Mutating a nanobody against a Streptomyces VOC domain protein

The target is a VOC domain-containing protein from Streptomyces, and the sequence used may be just one of its domains. The site spans a face of beta strands and the neighbouring loops, including the C-terminal tail.

Target sequence: MPHLDFYAHVATRGDVLGVGIGAQPADWEAALGTDFLDVEDRGLLRRDYGLVELSFQEDDGAWPCFGVSVQVHRLRQGTESSVPAALRGVYGAFKARPGFEGLATAIAERGCSVEAETDGNGTAGDMHRYRVPESGVTIFVCADEEDAQGQSGEIWRLSVPPTWWREAG

Starting nanobody: EVQLVESGGGLVQPGGSLRLSCAASGFTFSSYYMSWVRQAPGKGLEWVSYISSSGGRINYADSVKGRFTISRDNSKNTLYLQMNSLRAEDTASYYCARSEFDPFFIDVWGQGTLVTVSS

A model of the two together, with the target as the first chain:
């Protein structure tokens, strides 16, 4: 399913166009361009490219990336306006509501596994949480949602976590 | 107005204990993940712990695991951090932080409370 290739790549490799955790804002600009919005607070910089949002922390004059968030749910508001041109150039068309079942298959085809994580959402959350142990990537999937907010089984977000963080088992 | 207000910091000897609180207002507290993030003087931010909206998922940085306990009381809109066996390297400003469900994607911060661990 070509429309899932980007998500499967992120889920198995933890990078976007070869750029990932530890990279500087300039490296990301070289890959994704300059069409972004920045918010800085307390030595944290959040850079919003629409589908992709990046987190940077100031560290002794540098700004290494410590997190990559793929905001899949935003595609429902417009795929052309949400997807950076560089990603459309490499991956082609993006669907508004990609499904998790197909993504799990694409991840398995790339030799990685997908593990459901025990309750991180509680009764107030509407998300199922899955982890790809080989990359550390977490996938958030819509659960028992009403139609206005998304459908069960739709991908909500992929998150590439900081390399210095270790989840409790 | 969304607000997070930390309290409970202070000066404590190595090996001592403190309990931090974070009072939340202006939003539905029970719908959000909460974190404690700290900043030692002259250093970058370090995620200490996070807790899911219901409290069902909890994680800690390796540096504090076994010594710190995060908890929340959704009926009181309050987040807690119990810090035991404190060490000099725990000296920092401690911030309460809010996220929708991804603890490393923070959208609201508190003002912080200073913890100093010193002989």
């Amino acid at each position: 399913m070509p429309h899932l290739d980007f998500y499967a790549h992120v889920a198995t490799r933890g990078d976007v166009l070869g750029v990932g955790i530890g990279a500087q804002p300039a490296d990301w600009e070289a890959a994704l361009g300059t069409d972004f919005l920045d918010v800085e607070d307390r030595g944290l910089l959040r850079r919003d490219y629409g589908l992709v949002e990046l987190s940077f922390q100031e560290d002794d004059g540098a700004w290494p990336c410590f997190g990559v968030s793929v905001q899949v749910h935003r595609l429902r508001q417009g795929t052309e306006s949400s997807v950076p041109a560089a990603l459309r150039g490499v991956y082609g068309a993006f669907k508004a509501r990609p499904g998790f079942e197909g993504l799990a298959t694409a991840i398995a085809e790339r030799g990685c596994s997908v593990e459901a994580e025990t309750d991180g959402n509680g009764t107030a959350g509407d998300m199922h949480r899955y982890r790809v142990p080989e990359s550390g990537v977490t996938i958030f999937v819509c659960a028992d949602e009403e139609d206005a907010q998304g459908q069960s089984g739709e991908i909500w977000r992929l998150s590439v976590p900081p390399t210095w963080w270790r989840e409790a088992g | 107005e969304v607000q997070l207000v930390e309290s409970g910091g202070g000066l404590v000897q190595p090996g001592g204990s403190l309990r931090l609180s974070c009072a939340a207002s202006g939003f539905t507290f029970s719908s959000y993940y909460m974190s404690w993030v700290r900043q030692a003087p002259g250093k970058g931010l370090e995620w200490v712990s996070y807790i899911s909206s219901s409290g069902g998922r909890i994680n800690y940085a390796d540096s504090v695991k076994g010594r710190f306990t995060i908890s929340r009381d959704n009926s009181k809109n309050t987040l807690y951090l119990q810090m035991n066996s404190l060490r000099a390297e725990d000296t920092a400003s401690y911030y309460c932080a809010r996220s929708e469900f991804d603890p490393f994607f923070i959208d609201v911060w508190g003002q912080g409370t200073l913890v100093t661990v010193s002989s």

All structures and effects on binding here are computed, reflecting how a predictive model judges the interface, and none is measured. Numbering runs sequentially along each chain, without an antibody scheme. Mutations are always in the nanobody, and each trial is compared with the working design, the best one so far.

1. What happens when Y33N in CDR1, Y50H and R57N in CDR2, and D102A in CDR3 are made together? The variant ranks far worse and is dropped. Originally, the nanobody's Y50 hydrogen-bonds to target E167, its R57 forms salt bridges with target E117 and E167, and its D102 hydrogen-bonds to target S159. The variant has no reliable pose, so new contacts cannot be read and no single mutation can be blamed.

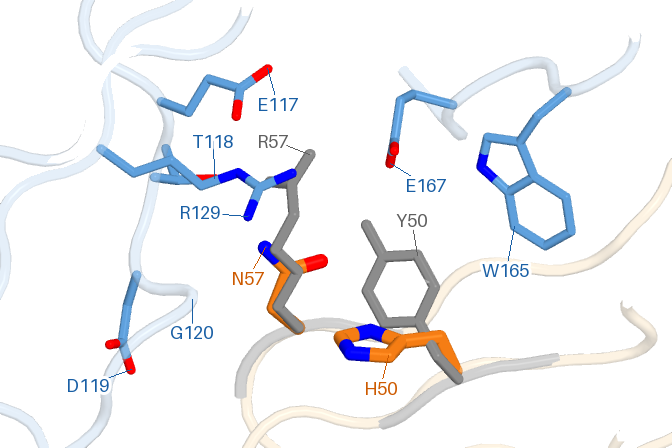
R57N and Y50H laid onto the earlier pose near target E117, W165 and E167, with old side chains gray, new ones orange and target residues blue. Here and below, any dashes link polar atoms that lie close in one sampled model; some don't hold up in repeat predictions, and the text doesn't count them.

2. How does the design fare with F29I and Y33S in CDR1, S53A in CDR2 and F101E in CDR3? Binding is predicted to be greatly impaired, and the starting design stays. Neither CDR1 position holds the target steadily, while A53 settles against target A124. F101 lies against target M127, F140, W156 and R157; glutamate gains a salt bridge to R157 but loses W156. Burying a charge among hydrophobic side chains may be costly, though the nanobody's Y50 and N59 also lose hydrogen bonds to target E167.

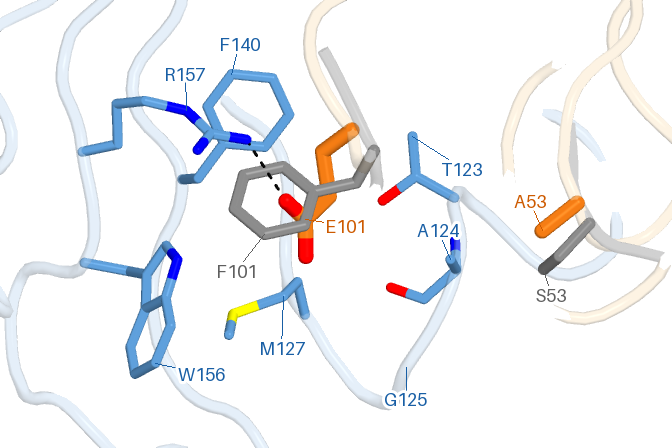
F101E and S53A with target A124, M127, F140, W156 and R157.

3. What comes of four CDR2 mutations, Y50R, G56D, I58T and N59K? They rank far worse and are discarded. The nanobody's Y50 and N59 both rest on target W165 and hydrogen-bond to E167, whereas positions 56 and 58 only graze the target. Positive charges might seem suited to that glutamate, but no dependable pose emerges to show what they do.

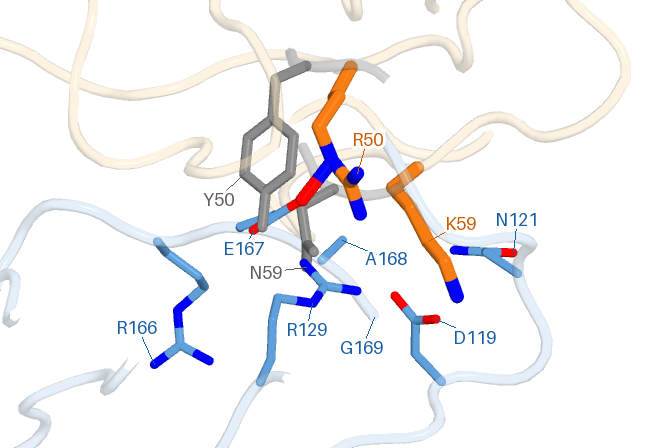
N59K and Y50R near target R166, E167 and A168.

4. What does F101Y alone do in CDR3? It ranks better and enters the working design. The ring keeps target M127, F140 and W156, though not R157, and the residue's backbone hydrogen-bonds to target R129. Framework W109 also gains a hydrogen bond to target D41. Tyrosine preserves the aromatic fit, but the contacts show no direct role for its hydroxyl.

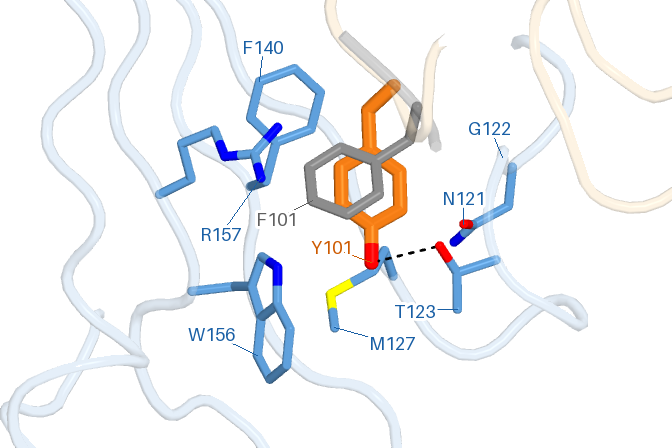
F101Y with target M127, F140, W156 and R157.

5. What follows from S31L in CDR1, S53A in CDR2, and F104W and F105W in CDR3? Together they are predicted to improve binding, and all four are kept. Where F104 touches only target P162 and W165, tryptophan also covers F66, G67, S159 and P161. W105 adds target R157 to R46, E53 and S69, while L31 and A53 contact little or nothing. The larger rings plausibly fill the site better, though neither is tested alone. The gain comes despite the nanobody's Y50 and R57 losing target E167.

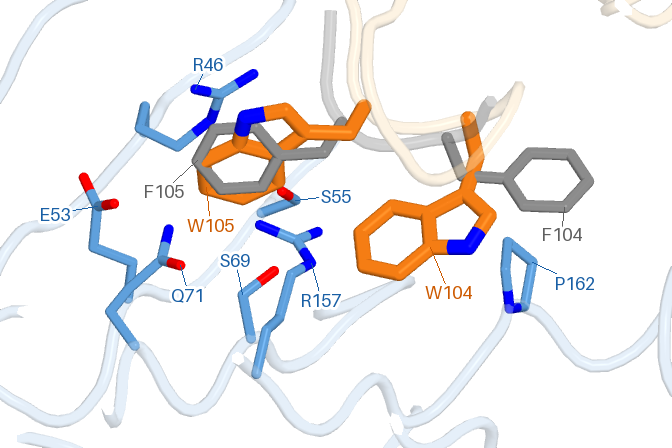
F104W and F105W with target R46, E53, S69, R157 and P162.

6. Do Y33F in CDR1 and A53P, S54N and R57N in CDR2 make a difference? The ranking is about the same, so the working design stands. F33 trades a hydrogen bond to target R129 for packing against N121 and T123. P53 rests on target N121, and N54 hydrogen-bonds to the backbone of target G120. N57 gives up the salt bridge to target E117 but also removes a positive charge near R129. Gains and losses may cancel.

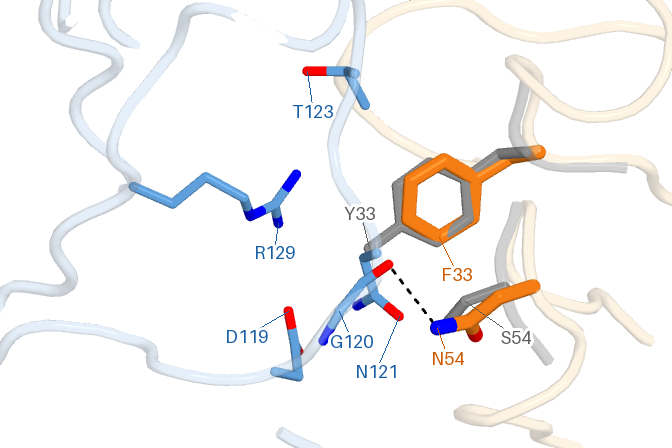
Y33F and S54N with target G120, N121, T123 and R129.

7. What about Y33H in CDR1, N59Y in CDR2, and P103G and W105L in CDR3? This set ranks better and is carried forward. N59 only brushes target A168, whereas tyrosine lies against W164, W165 and R166. The nanobody's Y50 and R57 regain target E167, and its I58 pairs backbone to backbone with target A168. The other mutations shed contacts: H33 loses target R129, G103 loosens from W165, and L105 keeps only R46. A fuller grip on the target's tail is a likely explanation, but the credit belongs to the set.

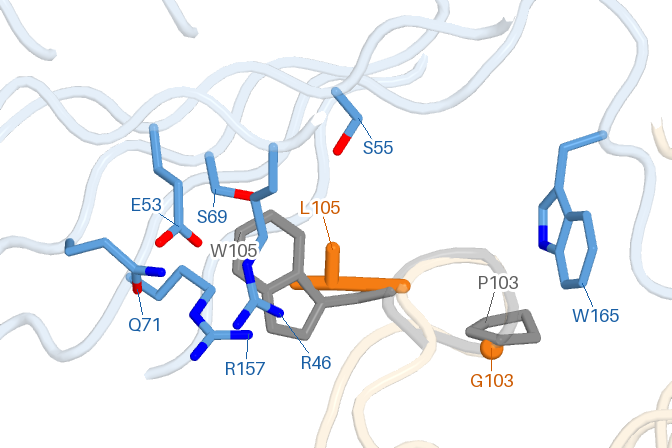
W105L and P103G with target R46, E53, S69, R157 and W165.

8. How do L31F in CDR1, I58V and Y59L in CDR2, and Y101V in CDR3 compare? They rank worse, and none is kept. F31 meets target A124 just as leucine does, but V58 loses the backbone bond to target A168. Of the tyrosines' target partners, L59 retains only W165 and V101 only F140. Smaller aliphatic side chains seem unable to span these broad patches.

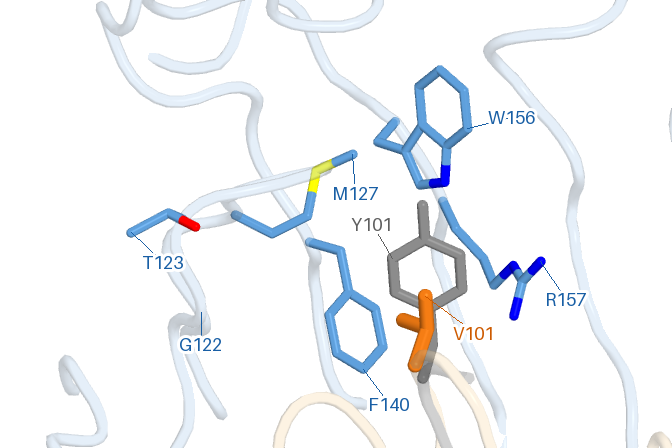
Y101V with target M127, F140, W156 and R157.

9. What does Y50R do by itself in CDR2? It is predicted to impair binding severely and is rejected. Tyrosine sits against target W165 and E167; arginine meets W164 and W165 and forms no salt bridge with E167. The pose shifts, with framework W47 losing target L44 and W165, and the nanobody's R57 losing E117. The ring probably helps seat the nanobody, and this mutation could be enough to explain trial 3.

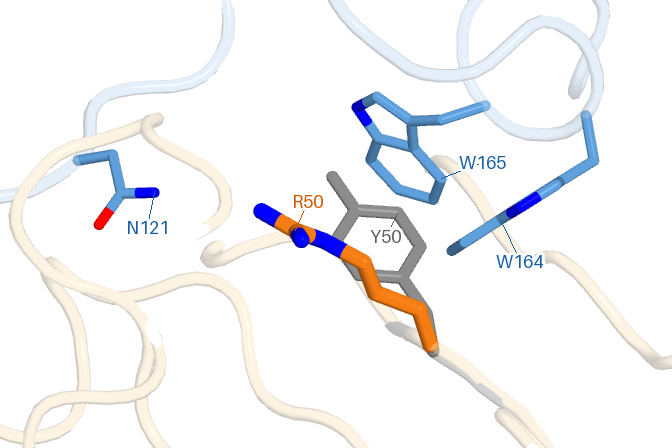
Y50R with target N121, W164 and W165, the old binder laid onto the new pose.

10. What if H33Y restores the original CDR1 residue? The reversal ranks worse, so histidine stays. H33 scarcely reaches target N121, while tyrosine contacts G120, R129 and W165 and bonds to N121 through its backbone. However, the nanobody's W47 loses target W165, and its Y50 and R57 lose E167. The larger ring may gain its contacts at its neighbours' expense.

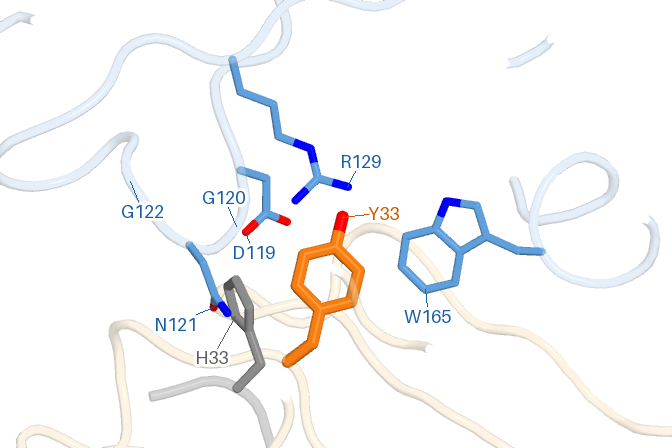
H33Y with target G120, N121, R129 and W165.

11. Does S52N in CDR2 matter? It ranks worse, and serine is retained. Both side chains only skim target D119. Elsewhere, the nanobody's Y50 loses target E167 and its E100 gains a salt bridge to target R157. These contacts do not clearly explain the result.

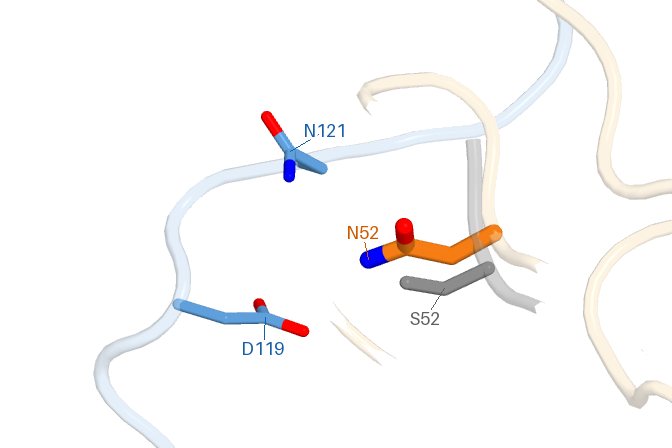
S52N with target D119 and N121.

12. What results from G56S and Y59N in CDR2 with Y101D and G103P in CDR3? Predicted binding is impaired, and the set is dropped. S56 remains peripheral, and P103 returns to target W165. N59 finds target E167 and the backbone of R166 but loses W164. D101 forms a salt bridge with target R157 while abandoning M127 and W156. New polar bonds apparently fail to replace two aromatic rings, although the mutations cannot be separated.

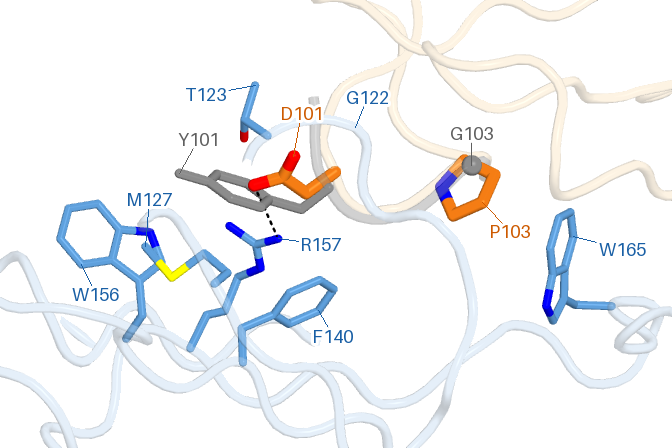
Y101D and G103P with target M127, F140, W156, R157 and W165.

13. How does L105K fare in CDR3? Lysine ranks worse, and leucine remains. Leucine simply rests against target R46. Lysine gains a salt bridge to target E53 and a hydrogen bond to S69, but puts its charge beside R46 and R157. Repulsion may outweigh those bonds, and framework D62 and Y95 also lose their target contacts.

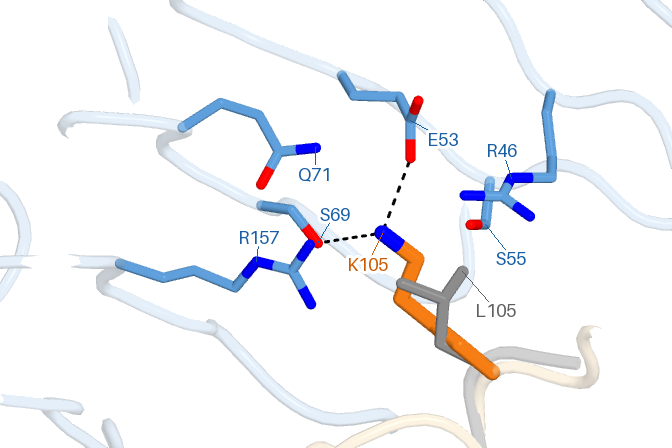
L105K with target R46, E53, S69 and R157.

14. What is the effect of Y101N in CDR3? The mutation is predicted to impair binding and is not adopted. Asparagine keeps target F140 and hydrogen-bonds to R157, but loses M127 and W156; framework D62 also loses target R166. This single change supports what the variants with glutamate, valine and aspartate suggest: the patch favors a large aromatic side chain.

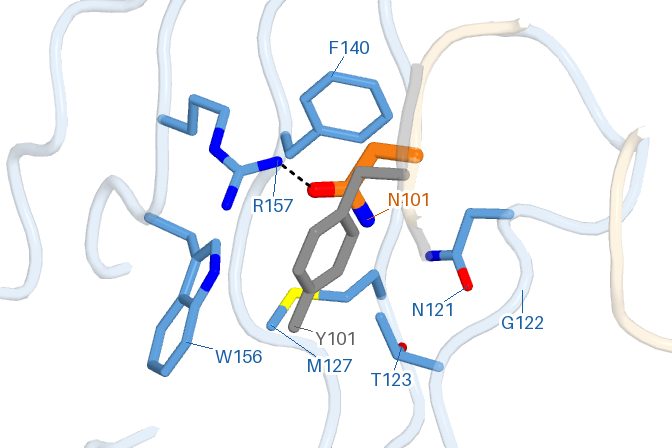
Y101N with target M127, F140, W156 and R157.

15. What happens with R57T in CDR2? It ranks worse, so arginine stays. Threonine hydrogen-bonds to target D119 but forfeits the salt bridges to E117 and E167. These probably outweigh arginine's nearness to the positive target R129. Losing arginine is tolerated in trial 6, but there it bridges only E117 and other mutations may compensate.

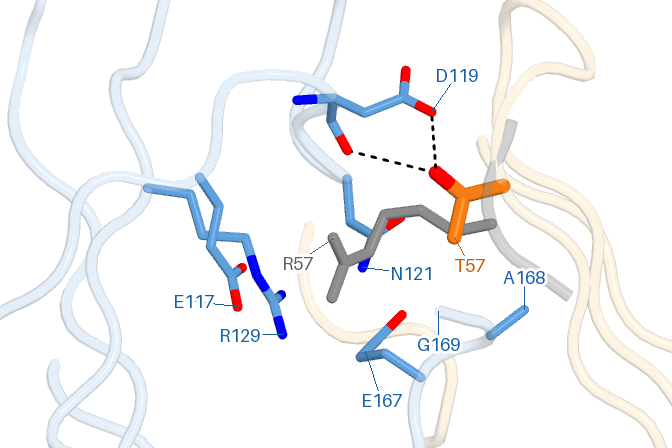
R57T with target E117, D119, R129 and E167.

The best design overall comes from trial 7 and ranks far better than the start, with a confidently predicted interface. Relative to the start, it carries S31L, Y33H, S53A, N59Y, F101Y, P103G, F104W and F105L.

Final nanobody: EVQLVESGGGLVQPGGSLRLSCAASGFTFSLYHMSWVRQAPGKGLEWVSYISASGGRIYYADSVKGRFTISRDNSKNTLYLQMNSLRAEDTASYYCARSEYDGWLIDVWGQGTLVTVSS

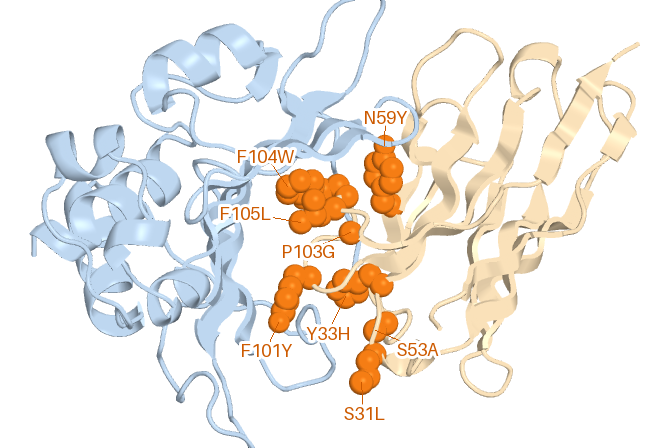
The final complex, with the target pale blue, the binder pale orange and side chains that differ from the start as orange spheres.

The predictions favor aromatic side chains on this target's hydrophobic patches. The nanobody's Y101 covers target M127, F140 and W156, while its W47, Y50, Y59 and W104 gather around target W165. Single mutations support the rings at 50 and 101; those at 59 and 104 are tested only in combinations. Charged contacts complete the fit, with nanobody R57 pairing with target E117 and E167, D102 with R157, and D62 with R166. Framework L45, Y95 and W109 rest on target R42 or L44.

In the nanobody, the predictions also prefer histidine to tyrosine at 33, serine to asparagine at 52, and an uncharged side chain at 105. They argue against arginine at 50, lysine at 105, and small or acidic residues at 101. An added salt bridge or hydrogen bond is no sure gain when it costs aromatic packing or sits beside like charges.